Scientist: A lysine stands out beside the leucines of this helical site, held by two acidic side chains of our starting antibody Fv. The target is an AsnC family protein from Sphingobacteriaceae.

Target sequence: MDQVLIFKTDVDGMDDANRVAALFESAAKIKQWSFDLTDCDRILRIVSSDLHPKLIEKLLTIEGIYCENMAYEL

Starting antibody: VH: QVQLVQSGAEVKKPGASVKVSCKASGYTDDDYFIHWVRQAPGQGLEWIGYIIIEYDLIYYNQKFKNRVTMTRDTSTSTAYMELSRLRSEDTAVYYCARAELEGYNPGLRLDIWGQGTTLTVSS VL: DIQMTQSPSSLSASVGDRVTITCKASQSVSRRFSKQLNWYQQKPGKAPKLLIYAASNLDSGVPSRFSGSGSGTDFTLTISPVQAEDFATYYCQQSYMFQVTFGAGTKLELK

Modelled complex:
């Protein structure tokens, strides 16, 4: 079942966005993705099947990019 | 200690396929990449792609994208790389190598390597 | 795609010498505090062995006679002093955003 994952990031400009996009180009589980760099939170949106948001956070963190899943608080 | 053990040598004819296995043994709580790298006789190292076994996240080098398939079996901690439509130029040693996904890992180092699998493609 | 130009392709040295191997990326592989370049040693018939990661950090168990430096596009591996066991082929490797490219290698031979 597809999920929509939303992340707050510190991606700054297209150079960073293009670099992050390279992670997603061949990933079969990632169906769509987009950045909203005009948003103050530099939003990353991913449509995926069975992808844990923590993986995305880990990958970007290793590269020094702040990335936090925007989940509902309980 | 983590070790990567690969399947044995293969001899294939042009047009065939080969499937190489890479089994991780030893204990680890960390997630990791398995990268595939090949080396033709007398040549340098050439990267093929990676899989993150636990997440089935795969990236192929564009050179190989149309001929390579990476899969895994999480129950045995084994990664597989299948190369199809073999040519004589695919004759090489094929390595798997680990990079940790957990913790700080600047430069994404390939710190553990399998012993290599020799593929010979000849008529 | 980032190409890695490694030089020289081979060099001869005596035990005790200081040698320097260079690696140049076609575009920057540095971002802030992350330098996406590693160095490997490979002996005939063996898998590569990690020496240096993130340009300048020695892997566990690697002798201090190996050192790395550089940033952006230009990186160096230095061996000083060269020992008998150091005659091998050396590869640089970039891994920016997990996409890997190796240099063509530098063969270090006994003079």
């Amino acid at each position: 079942m597809d999920q929509v994952l939303i992340f707050k990031t510190d991606v700054d400009g297209m150079d960073d966005a293009n670099r992050v996009a390279a992670l997603f180009e061949s990933a079969a589980k990632i169906k769509q993705w987009s950045f909203d760099l005009t948003d103050c939170d530099r939003i990353l949106r991913i449509v995926s099947s069975d992808l844990h948001p923590k993986l995305i956070e880990k990958l970007l963190t290793i590269e020094g990019i702040y990335c936090e899943n925007m989940a509902y608080e309980l | 200690q983590v070790q990567l053990v690969q399947s044995g040598a293969e001899v294939k004819k042009p047009g065939a396929s080969v499937k190489v296995s890479c089994k991780a043994s030893g204990y680890t709580d960390d997630d990791y990449f398995i990268h595939w790298v090949r080396q033709a006789p007398g040549q340098g190292l050439e990267w093929i792609g990676y899989i993150i076994i636990e997440y089935d996240l795969i990236y192929y080098n564009q050179k190989f994208k149309n001929r390579v398939t990476m899969t895994r079996d999480t129950s045995t901690s084994t990664a597989y790389m299948e190369l199809s439509r073999l040519r004589s130029e695919d004759t090489a040693v094929y390595y798997c190598a680990r990079a940790e996904l957990e913790g700080y890992n600047p430069g994404l180092r390939l710190d553990i390597w399998g012993q290599g699998t020799t593929l010979t493609v000849s008529s | 795609d980032i190409q890695m130009t490694q030089s020289p392709s081979s060099l001869s040295a005596s035990v005790g010498d200081r040698v320097t191997i260079t690696c140049k990326a076609s575009q920057s592989v540095s971002r802030r505090f992350s330098k996406q370049l590693n160095w490997y040693q490979q002996k005939p018939g063996k898998a590569p062995k990690l020496l240096i990661y993130a340009a300048s950090n020695l892997d566990s168990g690697v002798p201090s006679r190996f050192s790395g430096s550089g940033s952006g596009t230009d990186f160096t591996l230095t061996i000083s002093p060269v020992q008998a066991e150091d005659f091998a082929t050396y590869y640089c490797q970039q891994s920016y955003m997990f996409q890997v490219t190796f240099g063509a290698g530098t063969k270090l031979e006994l003079k």

Colleague: All structures and outcomes here are computed predictions, not assay results. HC and LC mark the antibody's heavy and light chains, each numbered sequentially. Residues without a chain label belong to the target.

Scientist: HC Tyr55 lies against His52 and Leu55, its backbone hydrogen-bonded to Lys29, while HC Ile58 grazes Ser26. What happens with HC Tyr55 to Val and HC Ile58 to Ser?

Colleague: The modelled interaction gets weaker. The antibody shifts, and although the serine's backbone bonds to Ser26, the valine keeps only Leu55. It may be too short to replace the ring.

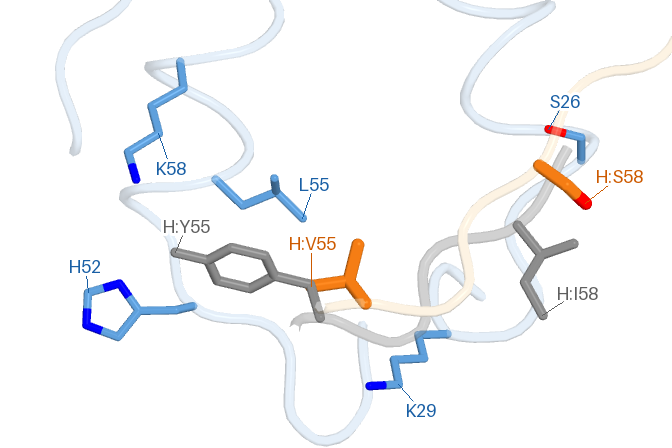
HC Tyr55 to Val and HC Ile58 to Ser near Ser26, His52 and Leu55, with old side chains gray, new ones orange and target residues blue. Dashes in these pictures mark polar contacts in a single prediction; the description keeps to bonds found in a majority of the models.

Scientist: And HC Asp56 to Glu with HC Leu101 to Ala? The aspartate brushes Lys29, and the leucine rests on Lys58, Leu59 and Ile62.

Colleague: Predicted affinity decreases, and no reliable arrangement emerges. Shortening the leucine plausibly costs hydrophobic contact with the helix.

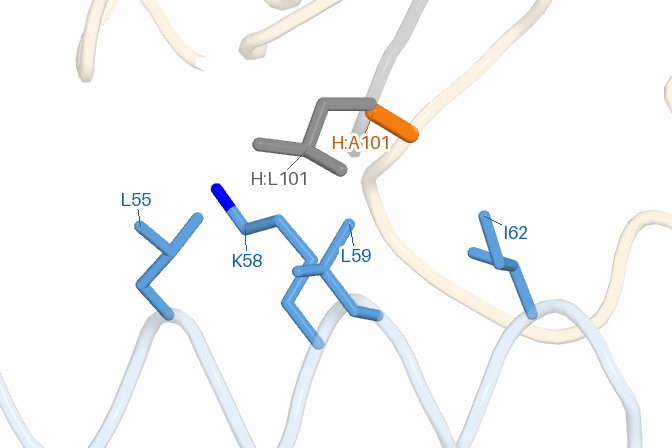
HC Leu101 to Ala beside Lys58, Leu59 and Ile62.

Scientist: LC Tyr96 leans on Arg19, and LC Phe98 covers Leu23, Leu59, Ile62 and Glu63. What about LC Tyr96 to Trp with LC Phe98 to Met?

Colleague: Predicted binding is about level, so the starting design stays. Both keep those partners, and the methionine's backbone bonds to Glu63. A long, flexible hydrophobic chain can apparently stand in for the ring.

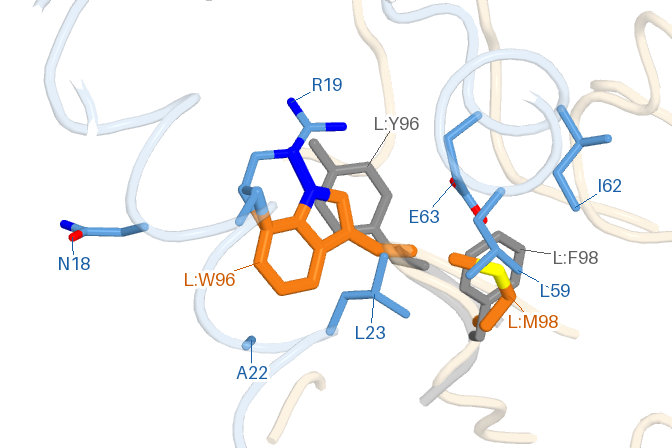
LC Tyr96 to Trp and LC Phe98 to Met near Arg19, Leu23 and Glu63.

Scientist: The next step pairs HC Tyr55 to Phe, beside His52 and Leu55, with LC Gln99 to Pro, where the glutamine just reaches Ala22.

Colleague: That comes out behind in the prediction. The antibody sits differently, with the phenylalanine on Ala27, Leu55 and Leu59 and the proline making no lasting contact. Proline may distort its loop.

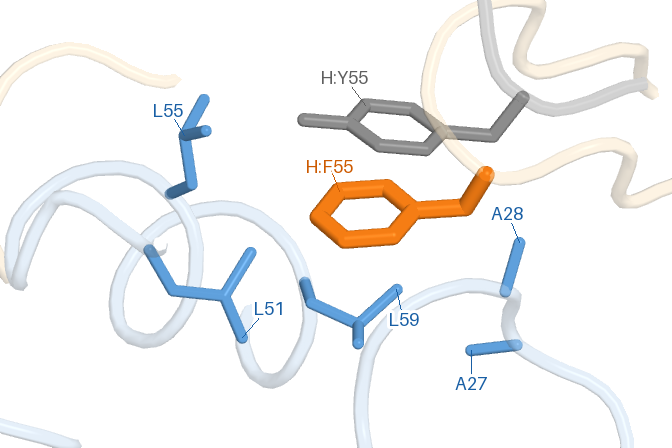
HC Tyr55 to Phe near Ala27, Leu55 and Leu59, with the old binder overlaid on the new pose.

Scientist: What if HC Tyr55 to Phe comes with HC Gly103 to Asn, at a glycine that skims Ile62?

Colleague: This is predicted to impair binding. The phenylalanine retains only Leu55, and the asparagine hardly reaches Lys58. Lost packing may matter, but neither substitution can be blamed alone.

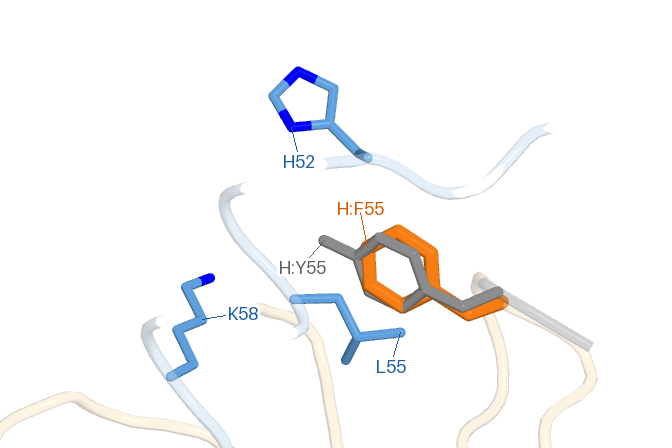
HC Tyr55 to Phe beside His52, Leu55 and Lys58.

Scientist: How about LC Tyr96 to Trp, on Arg19, with LC Phe98 to Gly, over Leu23, Leu59 and Ile62?

Colleague: The pair is predicted to weaken binding, and its placement is uncertain. The same tryptophan is tolerated alongside methionine, which suggests that glycine leaves the hydrophobic patch uncovered.

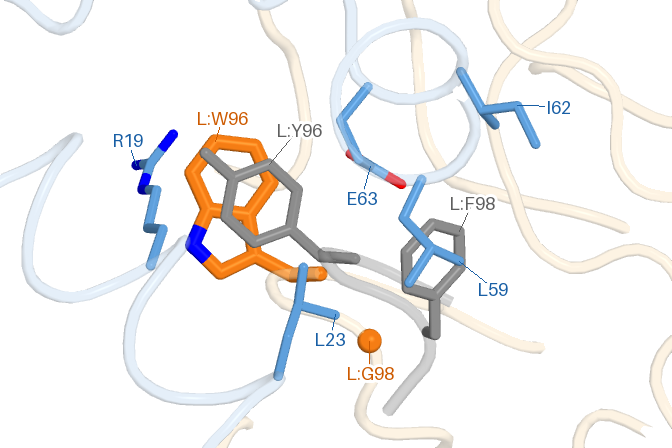
LC Tyr96 to Trp and LC Phe98 to Gly, overlaid on the earlier pose near Arg19, Leu23 and Ile62.

Scientist: HC Leu57 touches Ala27, and HC Tyr59 touches Ser26. What do HC Leu57 to Tyr and HC Tyr59 to Leu do?

Colleague: Predicted affinity increases, and this becomes the best design so far. The new tyrosine nestles among Ala27, Ile30, Leu51, Leu55 and Leu59 and hydrogen-bonds to the Leu23 backbone, while the leucine stays on Ser26. A ring with a polar tip seems suited to that hollow, though the two substitutions share the credit.

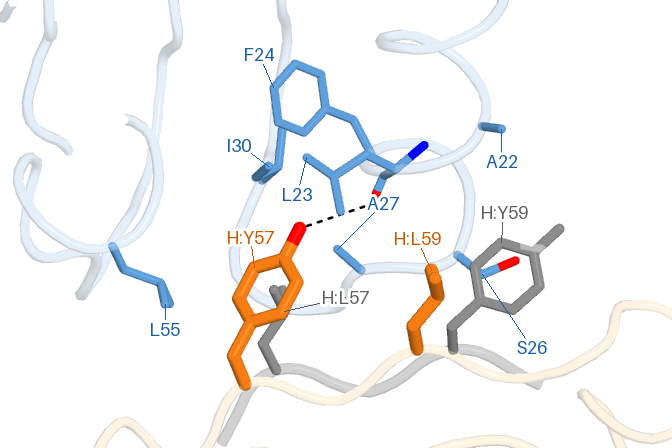
HC Leu57 to Tyr and HC Tyr59 to Leu among Leu23, Ser26, Ala27 and Ile30.

Scientist: From there, what about HC Tyr57 to Ser, in that hollow, with LC Arg31 to Tyr? The arginine forms a salt bridge with Asp16 but sits near positively charged Arg19.

Colleague: Predicted affinity hardly moves, and neither is kept. The pose shifts, with serine just reaching Leu55 and the new tyrosine bonding to Asp16 while lying against Arg19 and Ile65. Relief of charge repulsion may offset the lost packing.

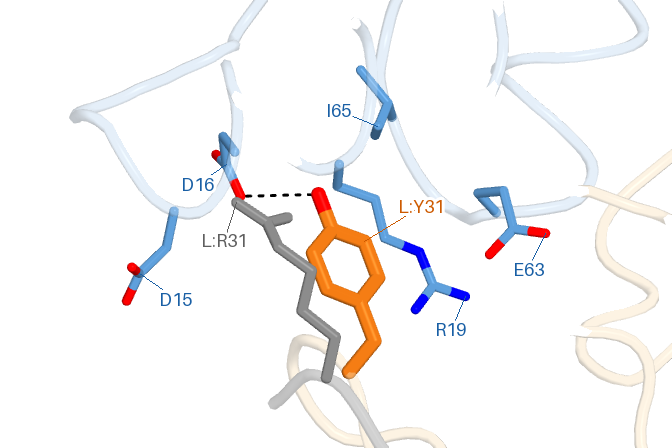
LC Arg31 to Tyr near Asp16, Arg19 and Ile65, with the old binder overlaid on the new pose.

Scientist: And HC Ile52 to Val with HC Tyr55 to Met? The isoleucine contacts Leu55 and Leu59, and the tyrosine ring meets His52 and Leu55.

Colleague: The modelled interaction gets much weaker, with no dependable pose. Trimming one side chain and removing its neighbour's ring probably undermines the packing around Leu55.

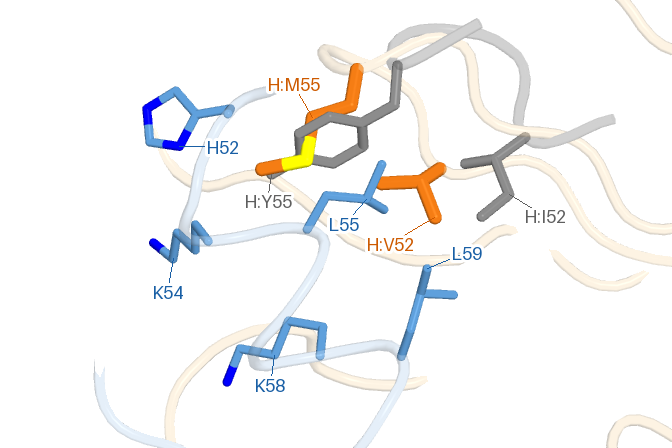
HC Ile52 to Val and HC Tyr55 to Met near His52, Leu55 and Leu59.

Scientist: Take HC Tyr55 to Phe, at that same spot, with LC Arg32 to Leu, where the arginine has no stable target partner.

Colleague: This is predicted to strengthen binding, and both join the best design so far. Phenylalanine keeps His52 and Leu55, leucine brushes Glu63 and Gly64, and HC Asp56 gains a salt bridge with Lys29. The hydroxyl looks dispensable here. Since the same phenylalanine appears in two losing pairs, the gain may depend on the leucine or the remodelled HC loop.

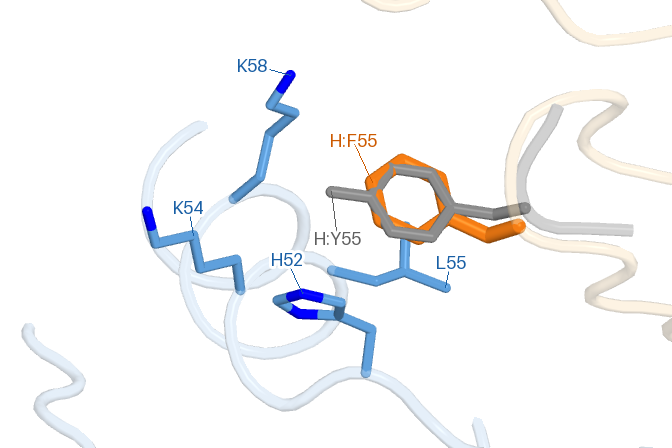
HC Tyr55 to Phe beside His52, Lys54 and Leu55.

Scientist: HC Phe33 now grazes Leu59, and LC Ser34 has no regular contact. What follows from HC Phe33 to Val and LC Ser34 to Arg?

Colleague: Predicted affinity decreases sharply. The arginine pairs with Asp10, but the antibody shifts, breaking the bonds from HC Asp56 to Lys29 and from HC Tyr57 to Leu23. New salt bridges apparently cannot repay that.

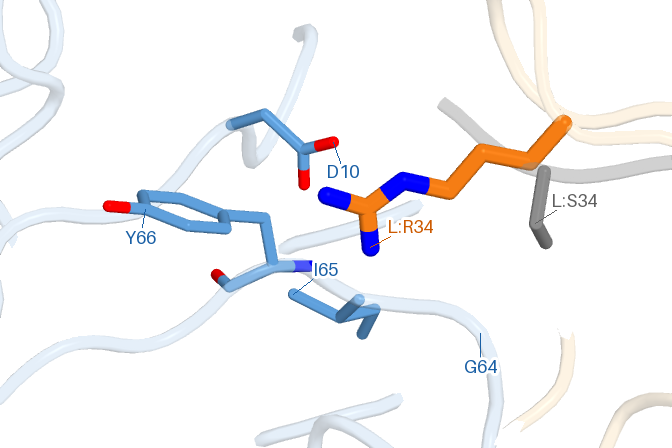
LC Ser34 to Arg near Asp10 and Ile65, with the old binder overlaid on the new pose.

Scientist: What of HC Tyr32 to Leu with LC Gln36 to Arg? The tyrosine has no consistent target contact, and the glutamine hydrogen-bonds to Glu63.

Colleague: It comes out far behind in the prediction. The leucine stays unengaged, and the arginine only skims Ile62 and Gly64. Losing the Glu63 bond and the salt bridge to Lys29 may contribute.

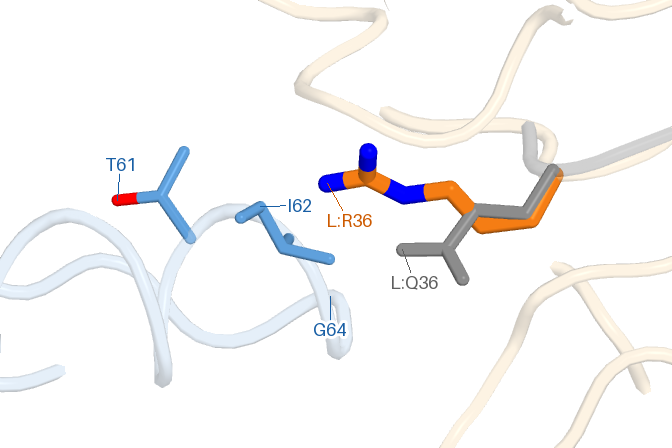
LC Gln36 to Arg near Ile62 and Gly64, with the old binder overlaid on the new pose.

Scientist: Suppose LC Gln36 to Arg, at that Glu63 contact, accompanies HC Gly103 to Ile, where the glycine now has no steady partner.

Colleague: That is predicted to impair binding greatly. Without a trustworthy pose, contacts cannot explain why.

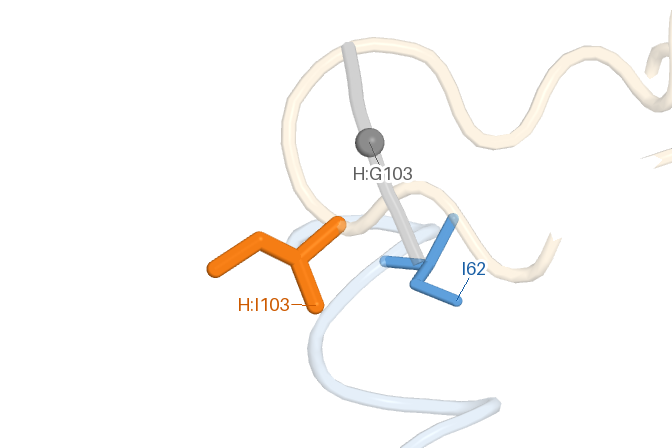
HC Gly103 to Ile near Ile62, overlaid on the earlier pose.

Scientist: HC Pro106 rests on Ile62, which LC Phe98 covers along with Leu23, Leu59 and Glu63. How do HC Pro106 to Ala and LC Phe98 to Pro fare?

Colleague: The modelled interaction gets far weaker, and the antibody finds no convincing placement. Both substitutions probably remove packing around Ile62, and both could reshape their loops.

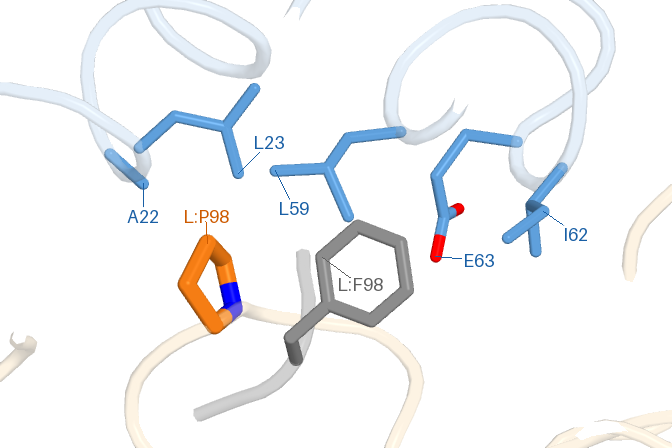
LC Phe98 to Pro near Leu23, Leu59 and Ile62, overlaid on the earlier pose.

Scientist: And HC Gly107 to Thr, at a glycine without lasting contact, plus LC Gln36 to Arg, at the bond to Glu63?

Colleague: Predicted affinity decreases. The threonine finds no partner, yet the arginine forms a salt bridge with Glu63 and bonds to the Ile62 backbone. Those contacts don't explain the loss.

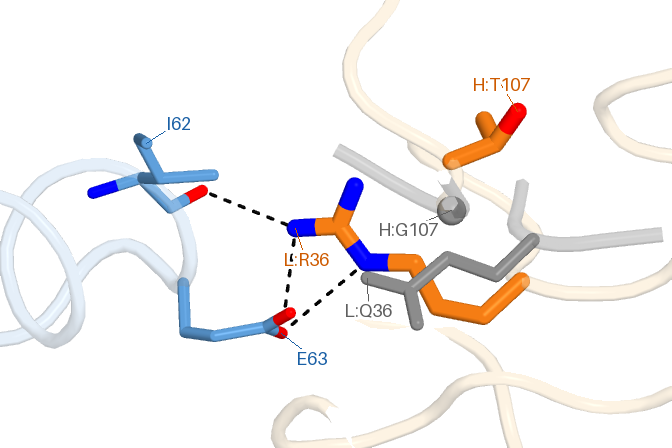
LC Gln36 to Arg and HC Gly107 to Thr near Ile62 and Glu63.

Scientist: Consider LC Tyr96 to Phe, against Arg19, with LC Phe98 to Leu, on the hydrophobic patch.

Colleague: This step is predicted to weaken binding. Phenylalanine keeps Arg19, and leucine holds Leu23, Leu59 and Glu63 but misses Ile62. Methionine does reach Ile62, so length may matter.

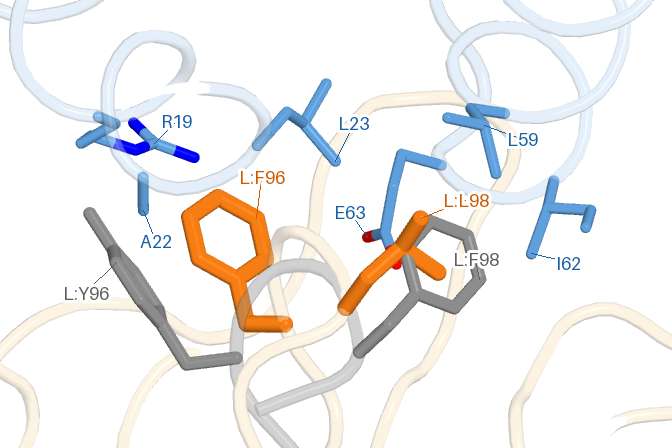
LC Tyr96 to Phe and LC Phe98 to Leu near Arg19, Leu23 and Ile62.

Scientist: HC Ile58 lies against Ala28, their backbones hydrogen-bonded, and LC Met97 spans Arg19, Val20, Leu23 and Glu63. What about HC Ile58 to Lys with LC Met97 to Ser?

Colleague: The pair comes out far behind in the prediction. The pose shifts, the lysine disengages, and the serine scarcely reaches Glu63. Polar replacements probably give up hydrophobic packing on both chains at once.

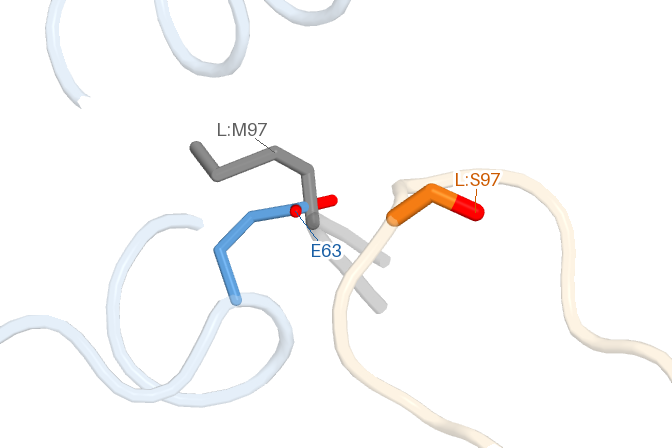
LC Met97 to Ser near Glu63, with the old binder overlaid on the new pose.

Scientist: Which design is best overall?

Colleague: The one carrying HC Tyr55 to Phe, HC Leu57 to Tyr, HC Tyr59 to Leu and LC Arg32 to Leu. Its predicted binding is much stronger than the starting design's, with moderate confidence in the interface.

Its sequence: VH: QVQLVQSGAEVKKPGASVKVSCKASGYTDDDYFIHWVRQAPGQGLEWIGYIIIEFDYILYNQKFKNRVTMTRDTSTSTAYMELSRLRSEDTAVYYCARAELEGYNPGLRLDIWGQGTTLTVSS VL: DIQMTQSPSSLSASVGDRVTITCKASQSVSRLFSKQLNWYQQKPGKAPKLLIYAASNLDSGVPSRFSGSGSGTDFTLTISPVQAEDFATYYCQQSYMFQVTFGAGTKLELK

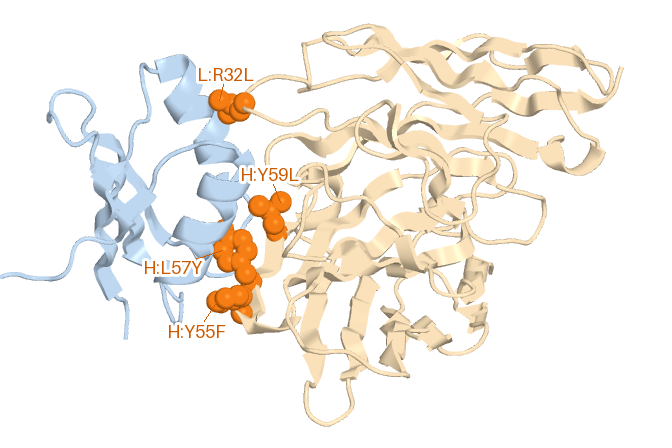
The final complex, with the target pale blue, the binder pale orange and the substituted side chains as orange spheres.

Scientist: So what does this target want from a binder?

Colleague: The predictions favor hydrophobic coverage edged with polar bonds. HC Tyr57 fills the hollow by Ile30 and Leu51, with HC Ile52, HC Phe55, HC Ile58 and HC Leu59 packing nearby. LC Met97 covers Val20 and Leu23, and LC position 98 suits phenylalanine or methionine, long enough to reach Ile62. Around the edge, HC Asp31 and HC Glu102 meet Lys58, HC Asp56 meets Lys29, and LC Gln36 bonds to Glu63.

They disfavor shrinking HC Leu101 or the side chains at LC positions 97 and 98, losing the ring at HC position 55, and putting arginine at LC position 34 or 36, even when it makes a salt bridge. Every step changes two residues, so these preferences remain inferences.